Side-chain changes in a minibinder against an Aeromonas STAS/SEC14 domain-containing protein

The target was a STAS/SEC14 domain-containing protein from Aeromonas.

Target sequence: MSFDKKHGEFIFNVQEHLVTCELIGPFNEEGMLAWIAQIKTVVNSLDGKRFCALVDHRQHQGVVLSALPHLQDIYGWLAQKNLVAIASLYSAKVLHHIALSCLSLTHPGHIQAFNDPQEAIAWLDAQYQAQ

Starting binder sequence: SEEEEEKELEEEVVEVVKEIIEQAKILPPKKRFYAYMALLNIFKSLKGSLRELYEELKEKAEEVKKDPSKIEDAFEFLKKKAEEVSQ

Co-folded model of the target and the binder:
């Protein structure tokens, strides 16, 4: 029996082709697994339609390293879906470079980092329309 | 000014991080992913001086530049640092 409680909060919103996810606080393994389960639920509900993702990391405080295999697995799963583009929101430019390097290892699609939500949304719409 | 010095430090930090990202390509993909995630955690959870972190990262980047076999030591440094900031 474990006394570790799930840590990591996430808020999903789906509007047409745009899936938005806000991540809040530090994520432990249980929190990562809960988030992954919700990703699958949301993406499956799109019934194979093309979509874009906006992932807001501005309040995210990272992920315990023991959870990284699960993160690699969900990236591999997403690579088999009709994900057109990913925009990630970070508050600092250094985070942009690190995050893009991580994602390019597992998801070679159209990936970009932003600090302005409206710029991110505009970019996603352009990517969606270009396909 | 203090504001200008902060912007210069941030730019230098970005450049050191870019170098570390490039150096990590020496690692197998799985370790490389862990190195990048460790870096991400370090900056997301930074509680201390950015100047001090920069100097540590710069030192490790220079060690690997001079001797690529040091990449495993640098990888372990990143993992340890990521664990320290998450406590």
């Amino acid at each position: 029996m474990s006394f570790d409680k799930k840590h990591g909060e996430f808020i999903f919103n789906v509007q047409e082709h745009l899936v938005t996810c806000e991540l809040i606080g530090p994520f432990n393994e249980e929190g990562m697994l809960a988030w992954i389960a919700q990703i699958k639920t949301v993406v499956n509900s799109l019934d194979g339609k093309r979509f874009c993702a906006l992932v807001d990391h501005r309040q995210h405080q990272g992920v315990v390293l023991s959870a990284l295999p699960h993160l690699q697995d969900i990236y591999g799963w997403l690579a088999q879906k009709n994900l057109v583009a990913i925009a990630s929101l970070y508050s600092a430019k250094v985070l942009h470079h690190i995050a893009l390097s991580c994602l390019s290892l597992t998801h070679p699609g159209h990936i970009q980092a932003f600090n302005d939500p409206q710029e991110a949304i505009a970019w996603l719409d352009a990517q969606y329309q270009a396909q | 000014s203090e504001e200008e010095e902060e912007k210069e430090l941030e730019e230098e930090v970005v450049e050191v991080v870019k170098e570390i990202i490039e150096q990590a390509k020496i690692l197998p993909p799985k370790k490389r992913f862990y190195a990048y995630m460790a870096l991400l955690n370090i900056f997301k959870s930074l509680k201390g001086s950015l100047r001090e972190l920069y100097e540590e990262l710069k030192e490790k980047a220079e060690e690997v530049k001079k001797d690529p076999s040091k990449i495993e030591d640098a990888f372990e440094f990143l993992k340890k640092k990521a664990e320290e900031v998450s406590q």

All structures were computed, and every binding effect is a prediction drawn from them rather than a measurement.

Trial 1 made the binder mutations K18->P, F43->L and K79->L. K18 had rested on target H97, F43 on target V94, L95 and I98, and K79 had grazed target L65. The variant's predicted interaction was weaker than that of the incumbent, the best design so far. No reliable pose emerged, but proline may have disrupted helix 1.

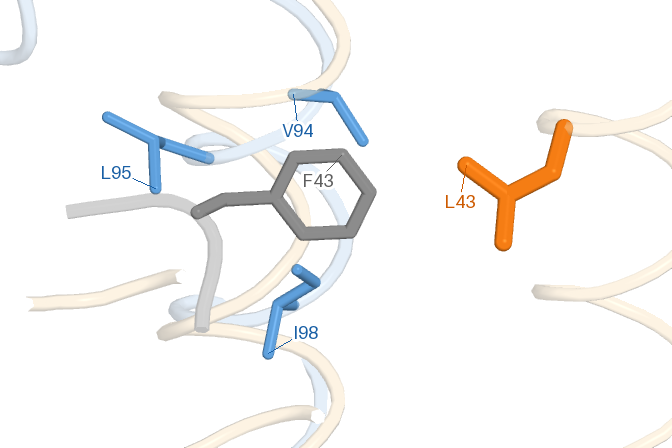
F43->L overlaid on the earlier pose near target V94, L95 and I98, with the old side chain gray, the new one orange and target residues blue. In every panel, a dashed line is a polar contact in that particular model; the text goes by what most predictions agree on, which may be fewer bonds.

Trial 2 combined A38->G and F43->K in helix 2. A38 had brushed target L65, while F43 lay against the target's V94, L95 and I98. The binder was predicted to attach much less firmly. Its placement was uncertain; a charge facing hydrophobic residues and a helix-loosening glycine were both plausible causes.

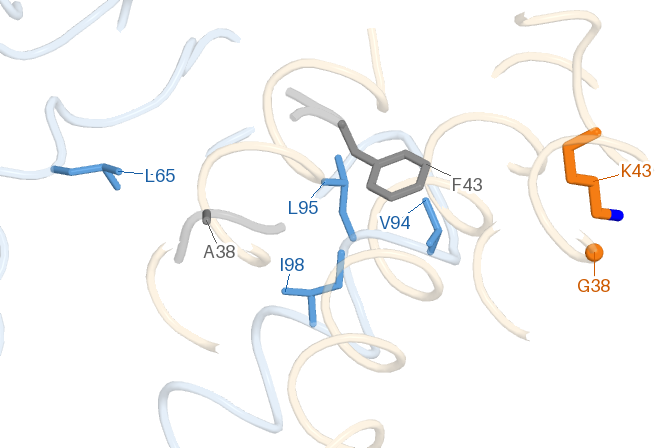
F43->K and A38->G overlaid on the earlier pose, with target L65, V94, L95 and I98.

Trial 3 paired M37->I with K79->V. M37 had contacted target L68, L71 and C102, whereas K79 only skimmed target L65. The pair lowered predicted affinity. No dependable pose was found, though branched isoleucine may have lacked methionine's reach and flexibility.

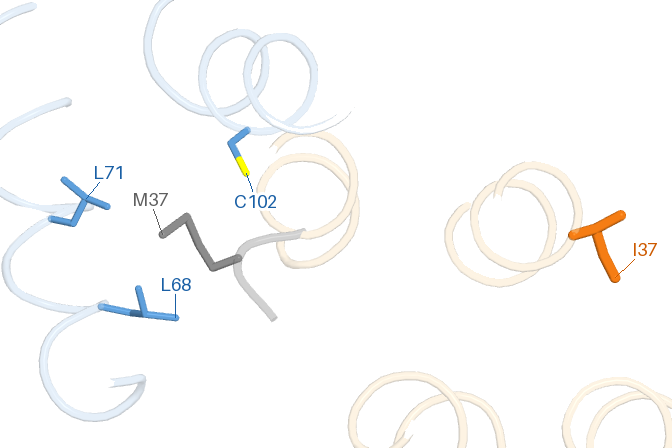
M37->I overlaid on the earlier pose, with target L68, L71 and C102.

Trial 4 introduced P29->K, K44->Y and S45->N in helix 2. P29 had no stable target contact. K44 had hydrogen-bonded to target H60 and touched Q61, Y90 and L95, and S45 had bonded to the backbone of target Q61. Predicted affinity rose, and all three were carried forward. K29 now leaned on target L105 and bonded to its backbone, Y44 bonded to target H57 and lay against H60, Q61, G62, Y90 and L95, and N45 kept serine's bond. Broader contact probably helped, but no mutation could be credited alone.

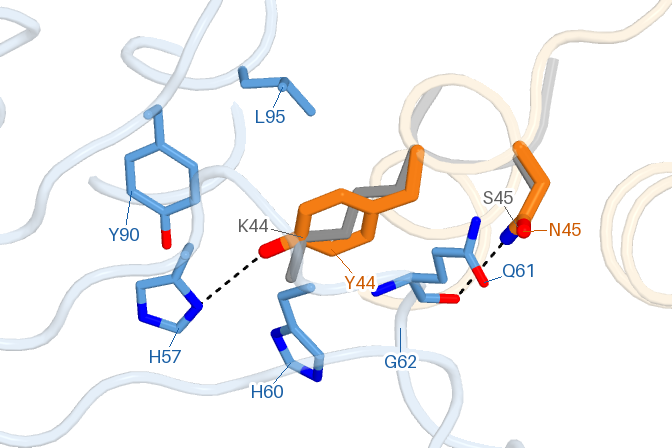
K44->Y and S45->N with target H57, H60, Q61, G62, Y90 and L95.

Trial 5 modeled Y34->L and N45->Y, where Y34 had touched target L68 and N45 had bonded to the target's Q61 backbone. The pair appeared to impair predicted binding severely. Both contacts survived and Y45 also reached target P26, but binder F33 lost target L68 and C102, and binder I21 lost target H97. Packing elsewhere may thus have been disturbed.

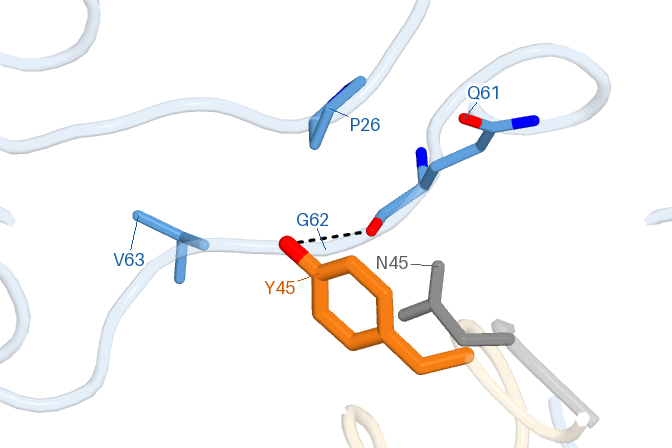
N45->Y with target P26, Q61, G62 and V63.

Trial 6 tested L39->T, at a helix 2 position resting on target I98. When it was introduced into the incumbent, predicted binding declined sharply. T39 still touched I98, while neighboring contacts shifted, with binder F33 gaining target Y75 but losing C102. Threonine, smaller, more polar and less suited to helices, probably supported this hydrophobic contact poorly.

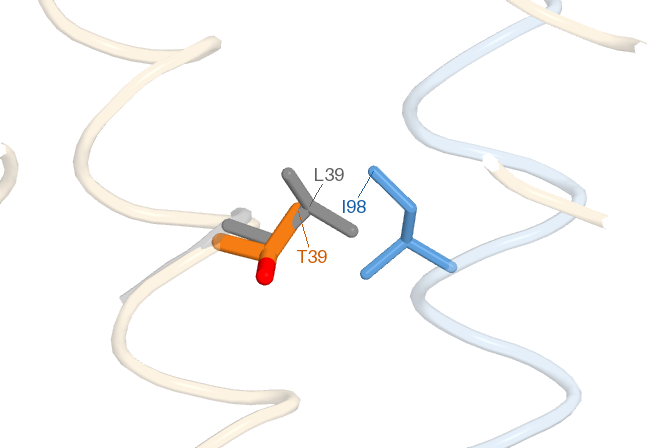
L39->T beside target I98.

Trial 7 combined L39->P and N45->Q, replacing the binder's contact with target I98 and its bond to the target's Q61 backbone. The resulting interaction was predicted to be much weaker than the incumbent's. Without a trustworthy pose, the two effects could not be separated.

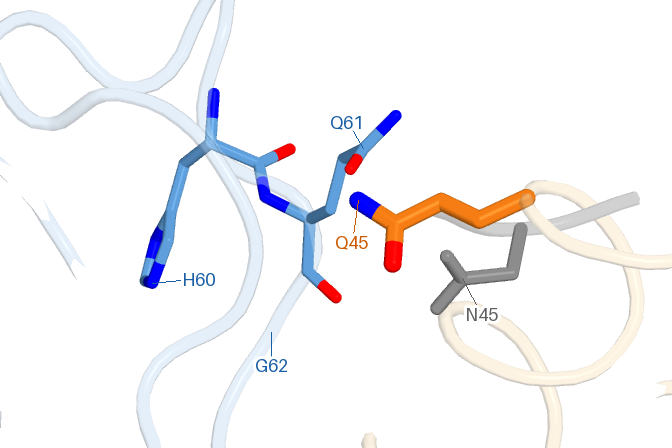
N45->Q overlaid on the earlier pose, with target H60, Q61 and G62.

Trial 8 made R32->Y, Y34->F and Y44->T. R32 had touched target L105 and Y34 target L68, while Y44 had bonded to target H57 and covered the surface around H60 and Y90. The binder was expected to attach far less firmly. Its position was unresolved, although threonine may have been too short to fill the space at 44.

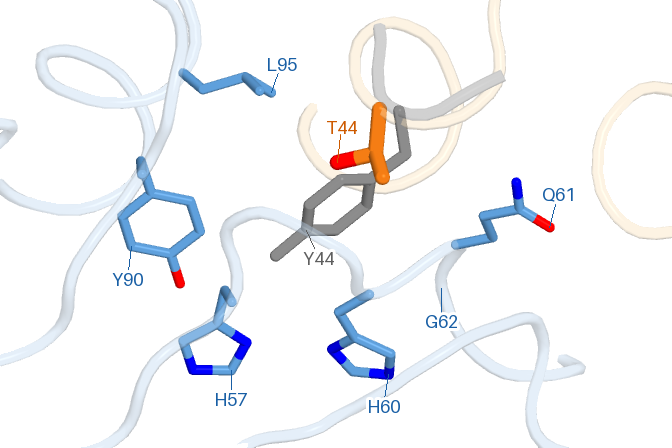
Y44->T with target H57, H60, Q61, G62, Y90 and L95.

Trial 9 isolated L39->P, again replacing the leucine against target I98. This greatly lowered predicted affinity, and no reliable pose emerged. Proline lacks the backbone amide hydrogen that a helix needs and probably distorted helix 2, which could also account for trial 7.

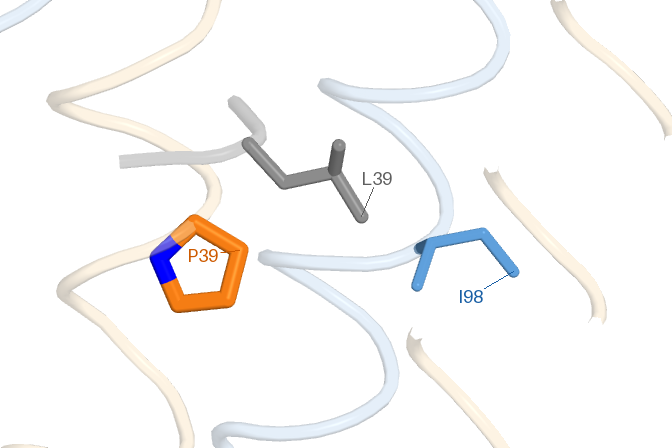
L39->P beside target I98.

Trial 10 paired F33->A with Y34->H. F33 had spanned target L68, L71, Q72, C102 and T106, and Y34 had adjoined target L68. Predicted affinity fell. Both new residues only grazed the target, and binder M37 traded target L71 and C102 for V63 and L65. Removing the phenyl ring probably left a hydrophobic hollow unfilled, though histidine may have contributed.

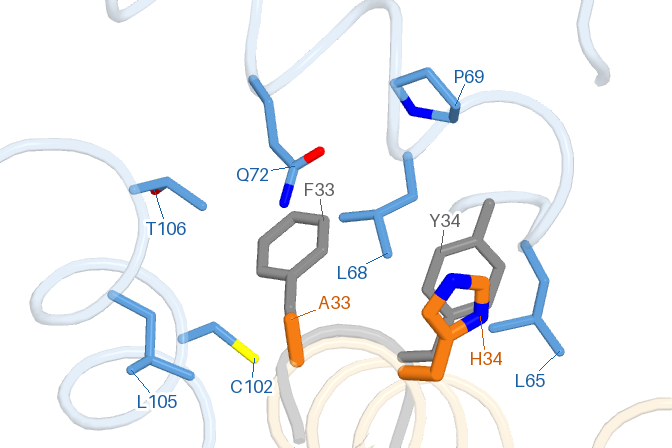
F33->A and Y34->H with target L65, L68, P69, Q72, C102, L105 and T106.

Trial 11 modeled A38->Y, enlarging a helix 2 residue that touched target L65. It appeared to enhance predicted binding and was retained. Y38 reached both L65 and L68 of the target, suggesting that its ring covered hydrophobic surface that alanine had left open. Binder Y44 now bonded to target H60.

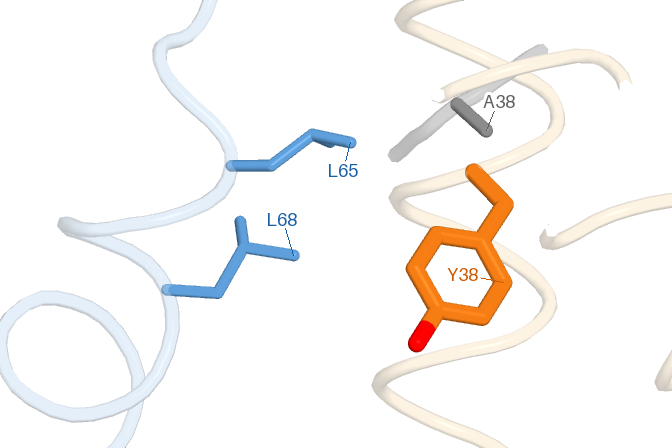
A38->Y with target L65 and L68.

Trial 12 comprised V17->A, R32->L and F43->D. V17 and F43 had both pressed against target V94 and I98, and R32 had brushed target L105. With these in the incumbent, predicted binding declined steeply. No pose was dependable, but shrinking one residue and charging another plausibly undermined the same hydrophobic patch.

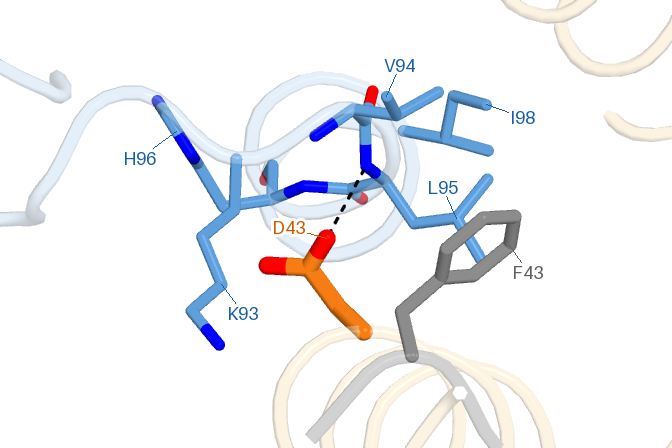
F43->D with target K93, V94, L95, H96 and I98.

Trial 13 introduced K29->Q, Y34->F and, in helix 4, S86->D. K29 had both leaned on and bonded to target L105, Y34 had touched target L68, and S86 had grazed target L65. The modeled interaction was much weaker than the incumbent's. Q29 kept the bond without the packing, F34 still met L68, and D86 gained packing and a backbone bond at L65. These contacts did not explain so large a loss.

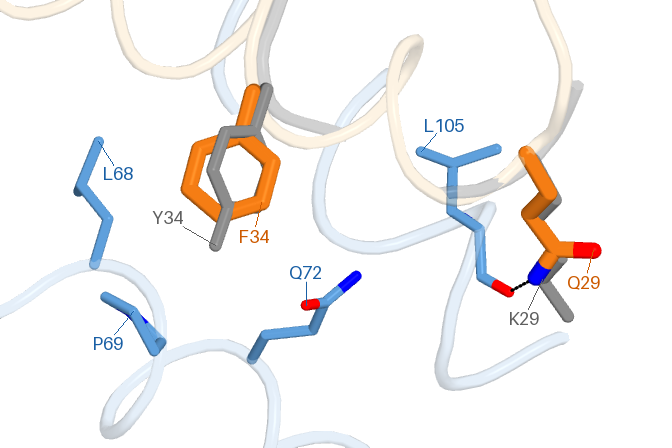
Y34->F and K29->Q with target L68, P69, Q72 and L105.

Trial 14 combined K7->E and Y44->L. K7, in helix 1, had no lasting target contact, while Y44 bonded to target H60 and lay against it and Y90. The binder was predicted to attach far more firmly, and both mutations were kept. L44 gave up the bond and nestled against target Y90 and L95, and binder L40 also reached Y90. A better hydrophobic fit was the likely reason, although E7, still making no stable contact, could have acted through charge.

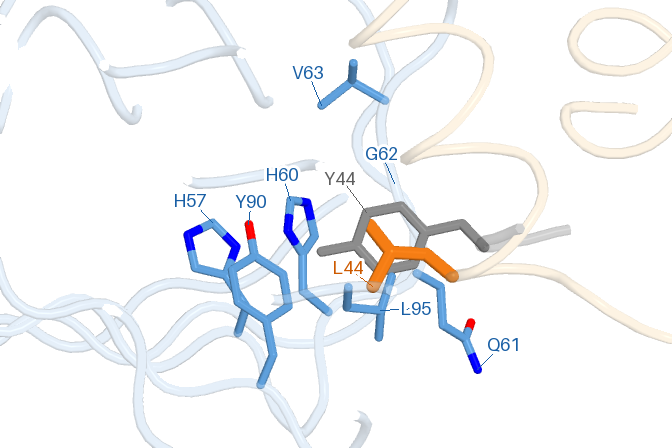
Y44->L with target H57, H60, Q61, G62, V63, Y90 and L95.

Trial 15 made F33->N, Y36->V and L44->T. F33 had filled the space among target L68, L71, Q72, Y75, C102 and L105, Y36 had covered target S101, C102 and L105, and L44 had met target Y90 and L95. The set lowered predicted affinity greatly. The binder adopted a different pose, with N33 bonding to target L65 and S66, V36 touching L65, and T44 bonding to the target's H60 backbone. These polar contacts apparently could not replace the lost packing.

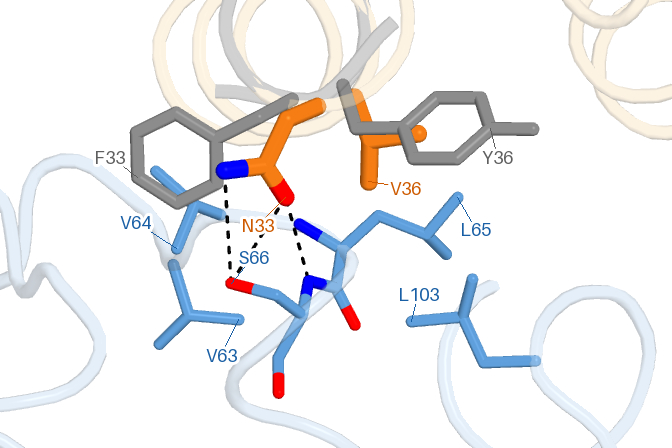
F33->N and Y36->V, with the old binder overlaid on the new pose, near target V63, V64, L65, S66 and L103.

Trial 16 tested V17->I, I21->K and R32->Q. V17 had contacted target V94 and I98, I21 target H97, I98 and S101, and R32 had skimmed target L105. Predicted affinity fell sharply. I17 kept only I98 and K21 only S101, and although Q32 settled on L105, binder K29 lost its hold there. Thinner hydrophobic contact along helix 1 probably contributed.

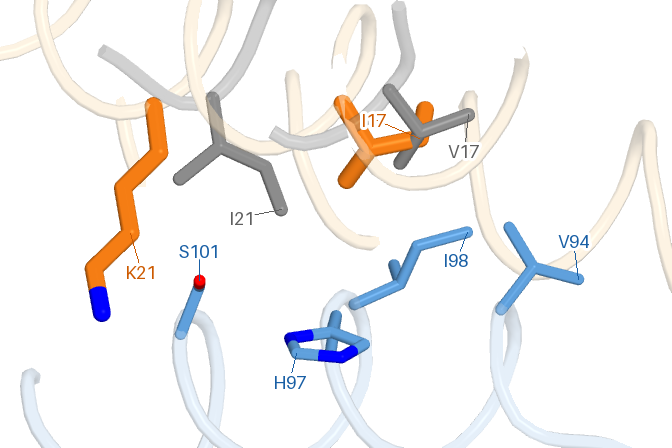
V17->I and I21->K with target V94, H97, I98 and S101.

Trial 17 modeled Y36->N, replacing the ring over target S101, C102 and L105. It appeared to impair predicted binding severely. N36 bonded to S101 and touched C102 but no longer reached L105, and binder F33 lost target L68. The new hydrogen bond seemingly counted for less than the ring's coverage.

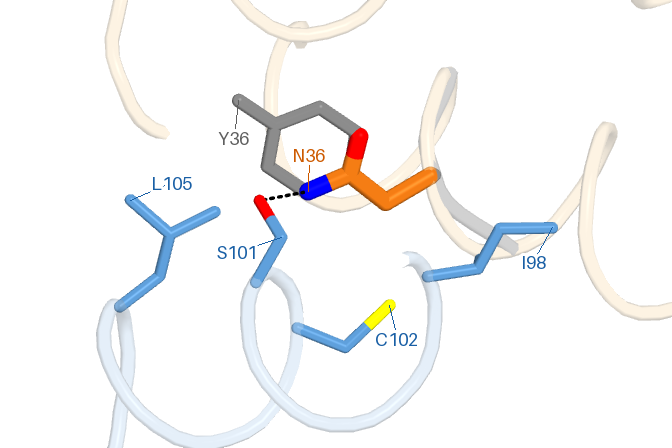
Y36->N with target I98, S101, C102 and L105.

The best design overall came from trial 14. It differed from the start by K7->E, P29->K, A38->Y, K44->L and S45->N, had a confidently modeled interface, and was predicted to bind far more strongly.

Final binder sequence: SEEEEEEELEEEVVEVVKEIIEQAKILPKKKRFYAYMYLLNIFLNLKGSLRELYEELKEKAEEVKKDPSKIEDAFEFLKKKAEEVSQ

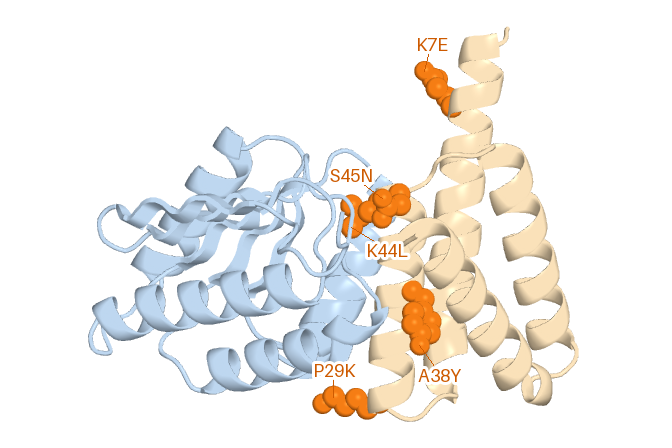
The final complex, with the target pale blue, the binder pale orange and side chains that differ from the start as orange spheres.

The predictions favored a largely hydrophobic face on binder helix 2, supported by helix 1. Aromatic F33 and Y36, together with flexible M37, covered the target surface between L68 and L105. Nonpolar V17, I21, L39, L40 and F43 gathered around target I98 and its neighbors. A large ring suited position 38, against target L65 and L68, and leucine suited position 44, against target Y90 and L95. At the margins, binder K29, N41 and N45 bonded to the target backbone at L105, V63 and Q61, respectively.

The predictions disfavored proline within the contacting helices, charges at binder positions 21 and 43, and small or polar replacements at 33, 36, 39 and 44. Only the preferences at 36, 38 and 39 rested on single mutations, so the others were less certain. In general, the models favored preserving hydrophobic packing over exchanging it for a new hydrogen bond.